# Reshaping a nanobody against archaeal Rpo11

The starting design is a 122-residue nanobody that rests its three binding loops (CDRs) and part of its framework against a largely helical face of Rpo11, a subunit of archaeal DNA-directed RNA polymerase. All structures and binding effects here are model predictions, and experiments might disagree.

Target: MKIQVLNHDKNVLEFKMIGERHTLPQLLKTELLANSEVEFVSYKLEHPLDNDSSFILKTKKTDPKKVLIETCKDIIKDLDNFEAAVKSLK

Starting binder: QVQLQESGGGLVQAGGSLRLSCAVSGSSSGFLKLDWYRQAPGKQRELVASLILGFEANYADSVKGRFTITRDNAKNTVYLQMNSLKPEDTAVYYCHAVQVDSGNPRGRIHYWGQGTQVTVSS

Here is the predicted structure of the unmutated complex.
Amino acid sequence: MKIQVLNHDKNVLEFKMIGERHTLPQLLKTELLANSEVEFVSYKLEHPLDNDSSFILKTKKTDPKKVLIETCKDIIKDLDNFEAAVKSLK
Amino acid sequence: QVQLQESGGGLVQAGGSLRLSCAVSGSSSGFLKLDWYRQAPGKQRELVASLILGFEANYADSVKGRFTITRDNAKNTVYLQMNSLKPEDTAVYYCHAVQVDSGNPRGRIHYWGQGTQVTVSS
């Protein structure tokens, strides 16, 4: 999976999630909508058989790239416990 | 079923370079995190590099500026480019992946490779 930025303005980020149809895009959309800085977020598959999803993210004040990064960190923060557990293994 | 297979390890002189590869088979989507870990004999396994949602790369302080994690989507392969290698980098390097369970968005499935040995001689 790879994120490809298509357009980055002050409060608007348009990007693709390469190789992702609905599982990760729906998770990301849901988590982005929980952020009070998010004014609008939506995604679509450009073609029904495509394996990529195209996003539009609009924020109130904060740089949408920062909002995206923070949301990605929130999605994976439960994995901090896993990393700590791995360090305790011999 | 998802499987991870590392390659590219070996013996190298200090100051040299190696590129590790992790071939991902059985699935190409739904990966939240793709990582390289390493473990030296008698030491804890430690996170070396992470690629989060194919987007944000993070590194352990000990390898910043020397190591680079990347992914080739077409080949479904994760790379670790290791430059300016030091004897302290000697370890077994493990590929690790975290996939979202397609039936449960809060579910996480973890996969490990078998590891590849990197030995840096002084």
């Amino acid at each position: 999976m790879k994120i490809q930025v298509l357009n980055h303005d002050k409060n608007v980020l348009e990007f693709k999630m390469i190789g992702e149809r609905h599982t990760l895009p729906q998770l990301l959309k849901t988590e982005l909508l929980a952020n009070s800085e998010v004014e609008f977020v939506s995604y679509k598959l450009e073609h029904p058989l495509d394996n990529d999803s195209s996003f539009i993210l609009k924020t109130k004040k904060t740089d949408p790239k920062k909002v995206l990064i923070e949301t990605c960190k929130d999605i994976i923060k439960d994995l901090d416990n896993f990393e700590a557990a791995v360090k305790s293994l011999k | 079923q998802v499987q991870l297979q590392e390659s590219g390890g070996g013996l190298v002189q200090a100051g040299g370079s190696l590129r590790l590869s992790c071939a991902v088979s059985g699935s190409s989507s739904g990966f939240l995190k793709l990582d390289w870990y390493r473990q030296a004999p008698g030491k804890q396994r430690e996170l070396v590099a992470s690629l989060i949602l194919g987007f944000e790369a993070n590194y352990a302080d000990s390898v910043k500026g020397r190591f680079t994690i990347t992914r080739d989507n077409a080949k479904n392969t994760v790379y670790l480019q290791m430059n300016s290698l030091k004897p302290e980098d000697t370890a077994v390097y493990y590929c690790h992946a975290v996939q979202v369970d397609s039936g449960n968005p809060r579910g996480r499935i973890h996969y490990w490779g078998q590891g590849t040995q990197v030995t840096v001689s002084s």

Numbering runs sequentially along each chain, without an antibody scheme. CDR1 lies by target Glu20 and Leu24, CDR2 by target Met1, Ile3 and Cys72, and CDR3 by target Thr23, Leu79 and Phe82. Each step changes the best binder so far, called the reference.

## 1. Leu32Ile + Arg108Trp

Binder Leu32 touches target Leu24 and Ile75; binder Arg108 hydrogen-bonds to that isoleucine's backbone and pairs with target Asp78. Do these changes make the binder stick better?

No, predicted binding is far worse, with no dependable pose. Losing the salt bridge may contribute, but neither change is isolated.

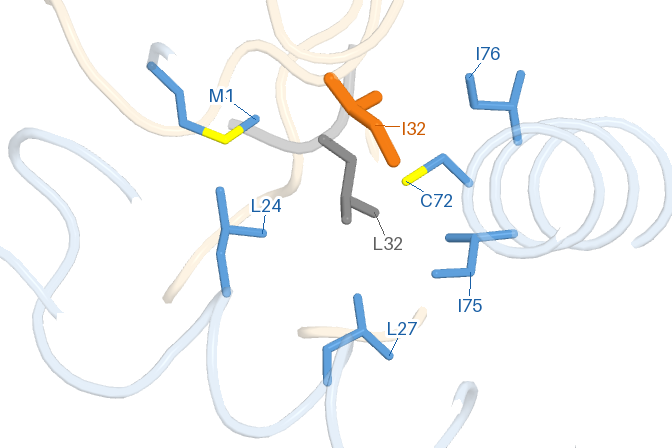
Leu32Ile, old side chain gray and new orange, with target residues including Leu24 and Ile75 in blue. In every panel, a dashed line is a polar contact in that particular model; the text counts only contacts that most of the models share.

## 2. Leu53Lys

Binder Leu53 rests against target Met1 and Cys72. What does lysine do to the interaction?

It loosens the modelled interaction greatly, leaving the placement uncertain. This greasy patch probably accommodates a charge poorly.

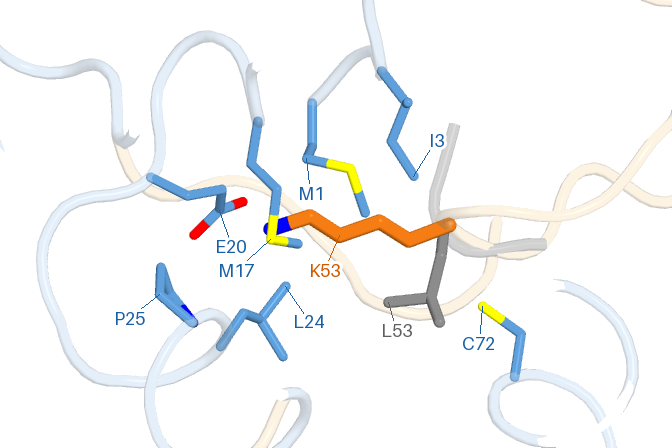
Leu53Lys, overlaid on the reference pose, near target Met1 and Cys72.

## 3. Gly30Leu

The backbone of binder Gly30 hydrogen-bonds to target Glu20. Would leucine be a setback?

Yes, predicted binding worsens sharply, and no clear pose emerges. In this setting, the loop may need glycine's flexibility or small size.

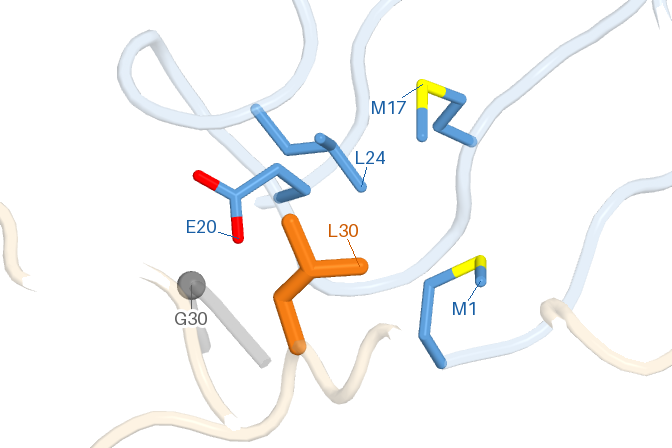
Gly30Leu near target Glu20 and Leu24.

## 4. Leu32Ile + Ser102Tyr

Binder Leu32 meets target Leu24 and Ile75, while CDR3's Ser102 grazes target Thr23. True or false: this pair strengthens binding?

False; computed binding is much weaker and the pose unresolved. Leu32Ile, shared with step 1, is a plausible but unproven cause.

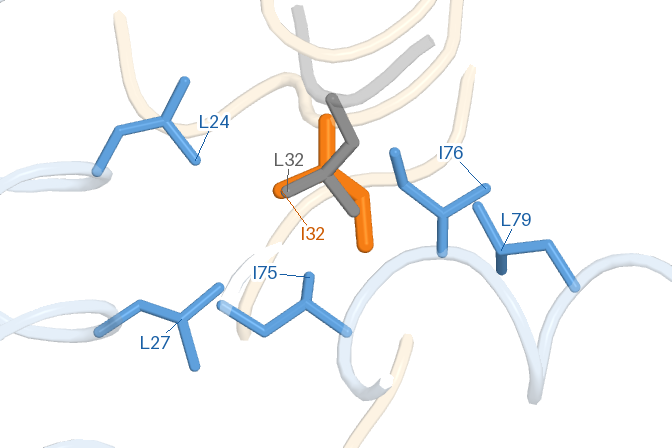
Leu32Ile near target Leu24, Ile75 and Leu79.

## 5. Ser28Ala

CDR1's Ser28 has no lasting contact with the target. Is it true that alanine would impair recognition?

True, predicted recognition suffers badly, with no reliable placement. The contacts do not explain this.

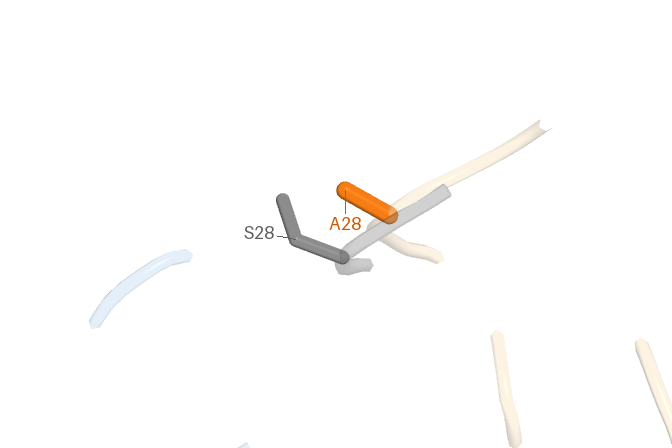
Ser28Ala, with no target residue close enough to draw.

## 6. Pro105Lys

CDR3's Pro105 just brushes target Leu27. Does lysine help the binder stick?

No, predicted binding is worse and the pose uncertain. So faint a contact offers little explanation.

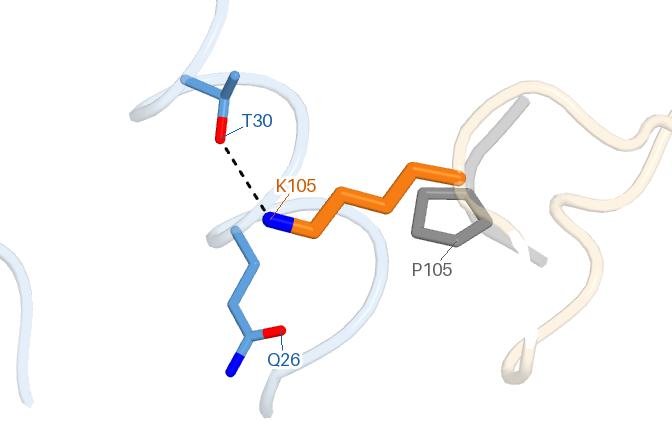
Pro105Lys near target Gln26 and Thr30.

## 7. Ser28Thr + Gly30Leu + His110Lys

In the binder, Ser28 lacks a steady partner, Gly30 bonds to target Glu20, and His110 leans on target Phe82. How does the interaction respond?

It loosens greatly in the model, with no settled pose. Gly30Leu, already harmful alone, could account for this.

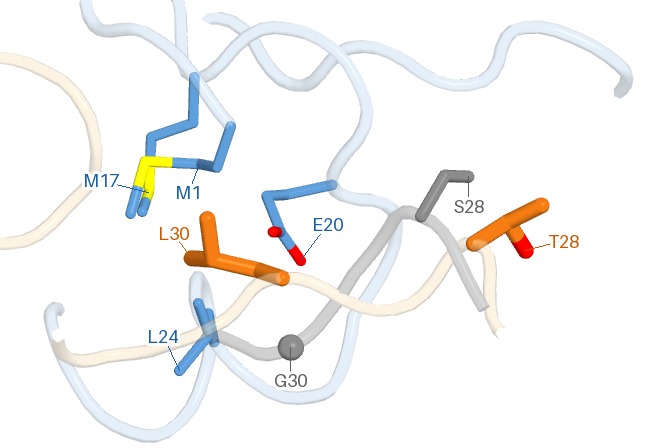
Gly30Leu + Ser28Thr, overlaid on the reference pose, near target Met1 and Glu20.

## 8. Leu53Gln + Phe55Tyr + Pro105Ile

Binder Leu53 touches target Met1 and Cys72, binder Phe55 meets target Ile3 and Ile69, and binder Pro105 skims target Leu27. Would this trio be a move backward?

Yes, predicted binding falls steeply, without a trustworthy pose. Added polarity in CDR2 may suit its nonpolar partners poorly.

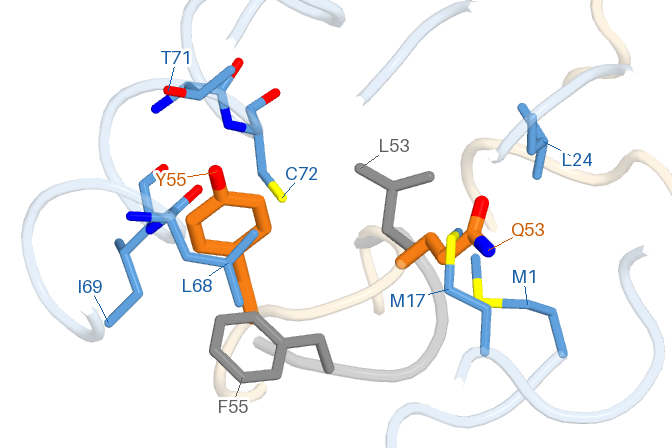
Phe55Tyr + Leu53Gln, overlaid on the reference pose, near target Met1, Ile69 and Cys72.

## 9. Gly30Val

Binder Gly30 reaches target Glu20 through its backbone. True or false: valine strengthens binding?

False; modelled binding weakens and the placement is unclear. Like leucine, valine may be awkward in the present interface.

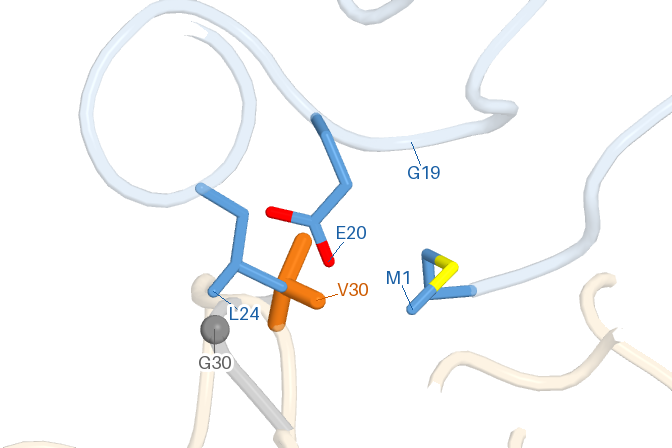
Gly30Val, overlaid on the reference pose, near target Gly19 and Glu20.

## 10. His96Leu

CDR3's His96 lies against target Phe82. Is it true that leucine would impair recognition?

True, predicted recognition is severely impaired, with no convincing pose. A flat ring may fit this aromatic neighbour better.

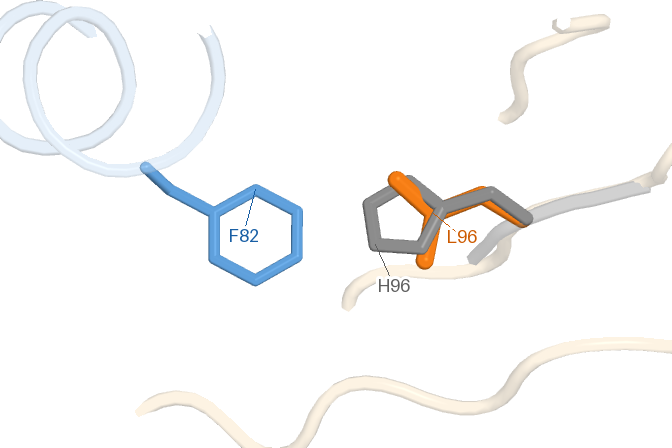
His96Leu, overlaid on the reference pose, beside target Phe82.

## 11. Ser28Thr + Pro105Leu + His110Lys

Binder Ser28 has no regular partner, binder Pro105 grazes target Leu27, and binder His110 touches target Phe82. Does this combination stick better?

Yes, predicted binding improves, and all three changes enter the reference. The pose shifts, and binder Lys110 forms salt bridges with target Asp80 and Glu83. Binder Thr28 brushes target Met1, while binder Leu105 has no steady contact.

Binder Leu32 trades target Leu24 for Cys72 and Ile76, and framework Tyr37 leaves target Val86. Charge pairing is a likely contributor, though the changes are not tested separately.

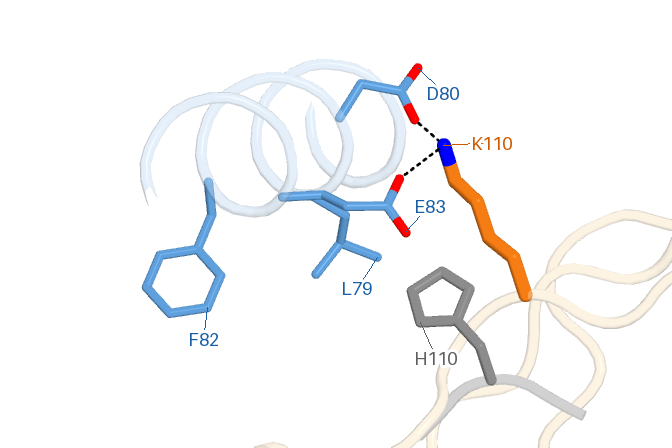
His110Lys near target Asp80, Phe82 and Glu83.

## 12. Leu32Tyr + Phe55Tyr + Asp101Gly

Binder Leu32 now touches target Cys72, Ile75 and Ile76. Binder Phe55 meets target Ile3, Lys65 and Ile69, and CDR3's Asp101 skims target Thr23. What happens to the interaction?

It is predicted to loosen greatly, leaving no firm pose. The tyrosines may bring unwelcome bulk and polarity to the target helix.

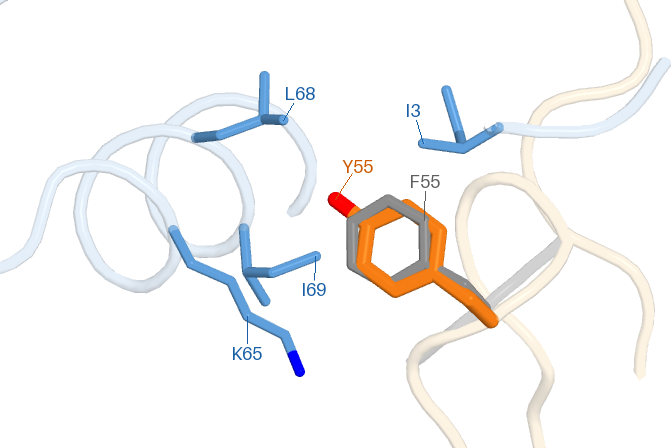
Phe55Tyr, overlaid on the reference pose, near target Ile3 and Ile69.

## 13. Phe31Tyr + Phe55Lys + Ile109Glu

Binder Phe31 grazes target Met1 and Glu20, binder Phe55 covers target Ile3, Lys65 and Ile69, and binder Ile109 touches target Leu79. Would these changes lose ground?

Yes, computed binding is far worse and the pose indefinite. Putting charges into largely hydrophobic contacts is a probable reason.

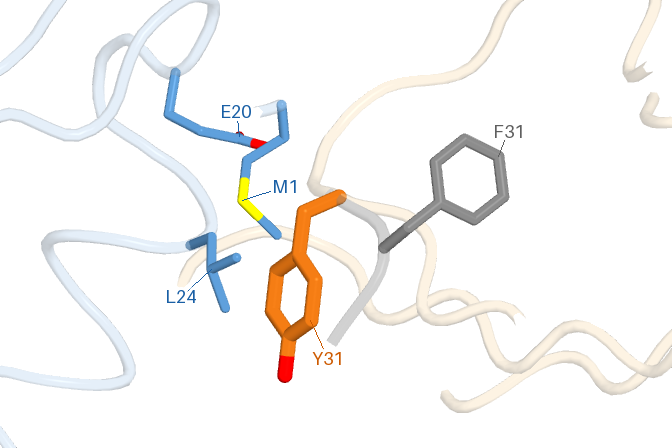
Phe31Tyr, overlaid on the reference pose, near target Met1 and Glu20.

## 14. Gly30Leu

Binder Gly30 retains its backbone bond to target Glu20. True or false: leucine strengthens binding in the current reference?

False; predicted binding is much weaker, with no reliable pose. The changes from step 11 apparently do not accommodate leucine here.

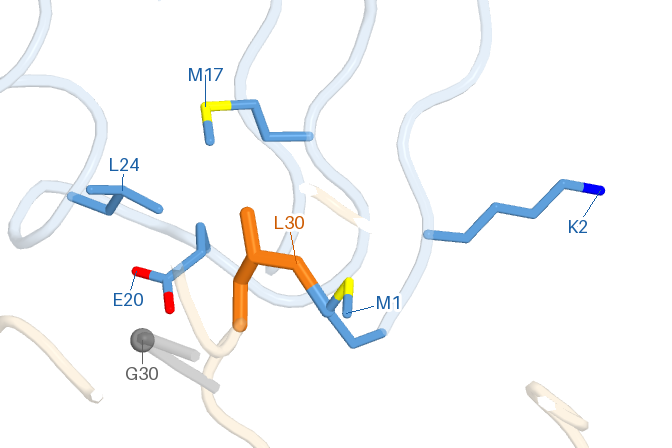
Gly30Leu near target Met1, Glu20 and Leu24.

## 15. Gly30Leu + Leu53Phe

Binder Gly30 bonds to target Glu20, and binder Leu53 touches target Met1, Ile3, Leu68 and Cys72. Is it true that this pair would impair recognition?

Not true; predicted recognition improves, and both changes join the reference. In a shifted pose, binder Phe53 nestles among target Met1, Ile3, Met17, Leu24, Cys72, Ile75 and Ile76, with a backbone-to-backbone hydrogen bond to Ile3. Binder Leu30 keeps the bond to target Glu20 and reaches target Thr23. Binder Thr28 and Ser29 gain hydrogen bonds to target Met1 and Glu20, respectively.

The larger ring plausibly fills the hydrophobic pocket and repositions the binder so that its Leu30 fits. Leu53Phe is not tested alone, however.

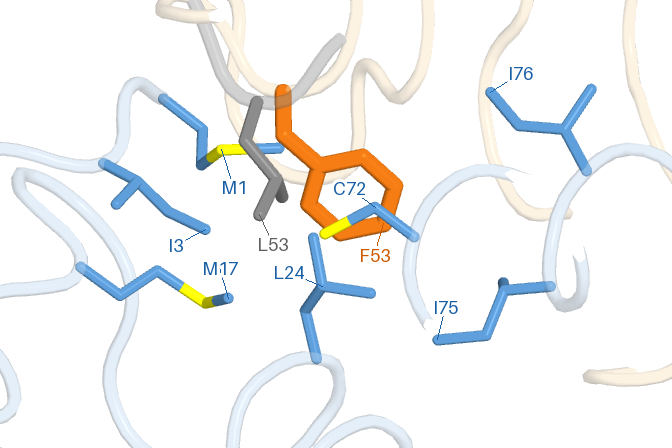
Leu53Phe among target Ile3, Met17, Leu24 and Ile75.

## 16. Phe31Val + Gly54Tyr

Binder Phe31 lightly touches target Met1 and Glu20, as binder Gly54 does target Met1 and Lys2. Does this pair improve the grip?

No, modelled binding is far worse and the placement unresolved. Tyrosine may distort CDR2 beside Phe53, though valine could also contribute.

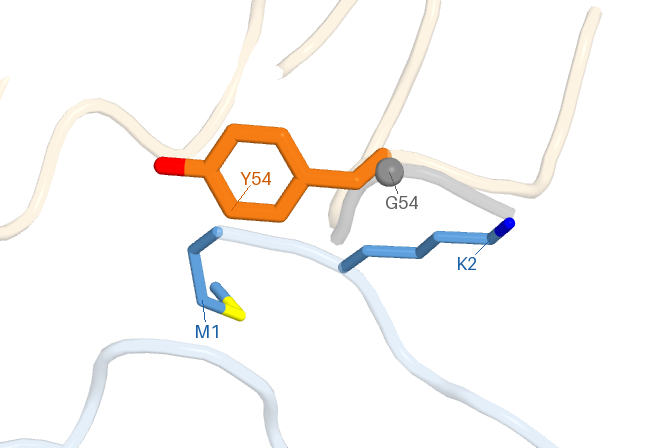
Gly54Tyr near target Met1 and Lys2.

## 17. Phe53Leu + Glu56Ser + Arg108Tyr

Binder Phe53 fills the pocket, while binder Glu56 and Arg108 rest on target Ile69 and Leu79, respectively. What do these changes do to the interaction?

They loosen it drastically in the model, and no clear pose remains. This may reflect pairing binder Leu30 with Leu53 again, as in step 14.

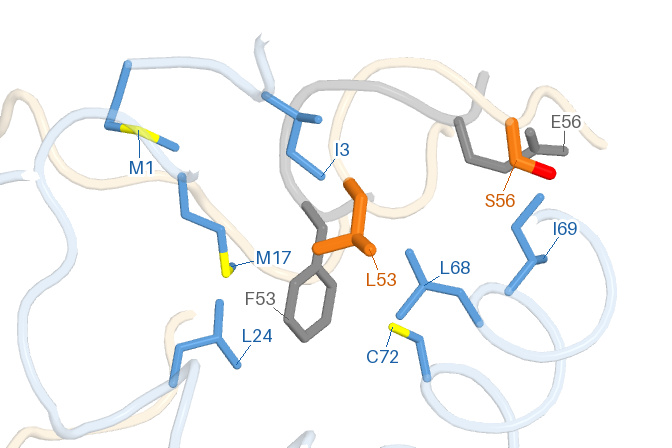
Phe53Leu + Glu56Ser near target Ile3, Met17 and Ile69.

## 18. Phe31Ile

Binder Phe31 makes only glancing contact with target Met1 and Glu20. Would isoleucine be a move backward?

No, it is a predicted move forward and becomes the reference. Binder Ile31 grazes the same residues, while binder Thr28 and Ser29 lose their hydrogen bonds to them. These contacts leave the gain unexplained.

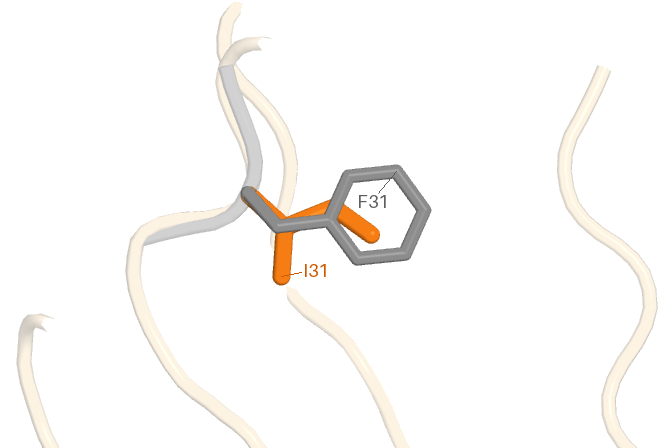
Phe31Ile, with no target residue close enough to draw.

## 19. Phe55Tyr

Binder Phe55 sits against target Ile3, Leu68 and Ile69. True or false: tyrosine strengthens binding?

False; predicted binding is much weaker. Binder Tyr55 keeps target Ile3 and Ile69 but exchanges Leu68 for Val5 and Lys65. Its hydroxyl probably fits this nonpolar patch poorly.

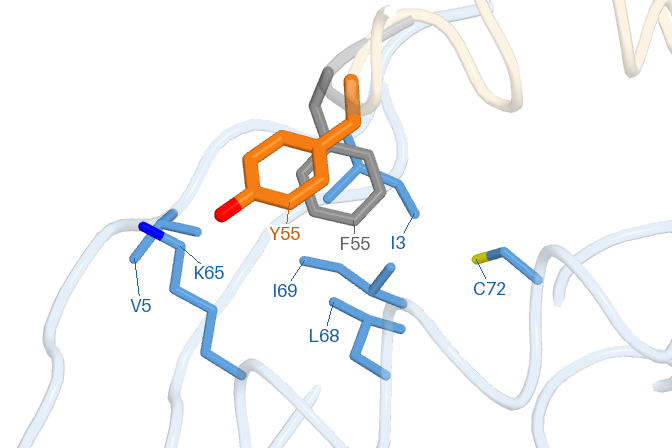
Phe55Tyr near target Ile3, Val5, Lys65 and Ile69.

## What does this target want from a binder?

The best design comes from step 18 and carries Ser28Thr + Gly30Leu + Phe31Ile + Leu53Phe + Pro105Leu + His110Lys. It is predicted to bind far better than the start, with moderate confidence in its interface.

Final binder: QVQLQESGGGLVQAGGSLRLSCAVSGSTSLILKLDWYRQAPGKQRELVASLIFGFEANYADSVKGRFTITRDNAKNTVYLQMNSLKPEDTAVYYCHAVQVDSGNLRGRIKYWGQGTQVTVSS

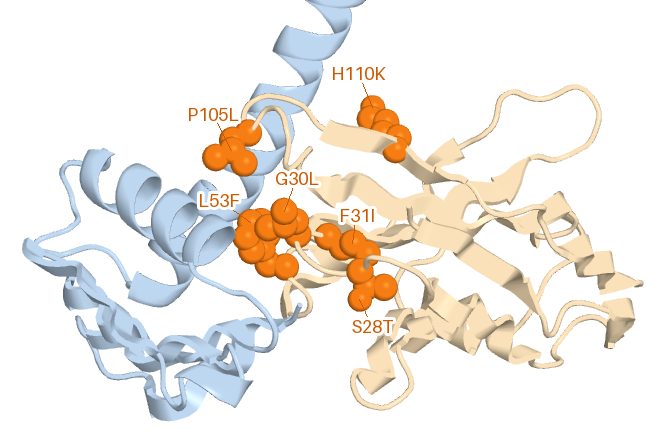
The final complex, target pale blue and binder pale orange, with side chains that differ from the start as orange spheres.

The predictions favor a hydrophobic CDR2: phenylalanine at 53 in the pocket around target Met17, Leu24 and Cys72, and another at 55 against target Ile3, Leu68 and Ile69. In CDR1, they favor isoleucine at 31, keeping leucine at 32 against target Leu24 and Ile76, and leucine at 30 only alongside binder Phe53. In CDR3, they favor keeping His96 and, as part of a combination, a positive lysine at 110 facing target Asp80.

They disfavor lysine at binder position 53, tyrosine at 55, and leucine or valine at 30 while 53 remains leucine. Ser28Ala and Pro105Lys also weaken predicted binding, so positions with little target contact are not automatically free to vary.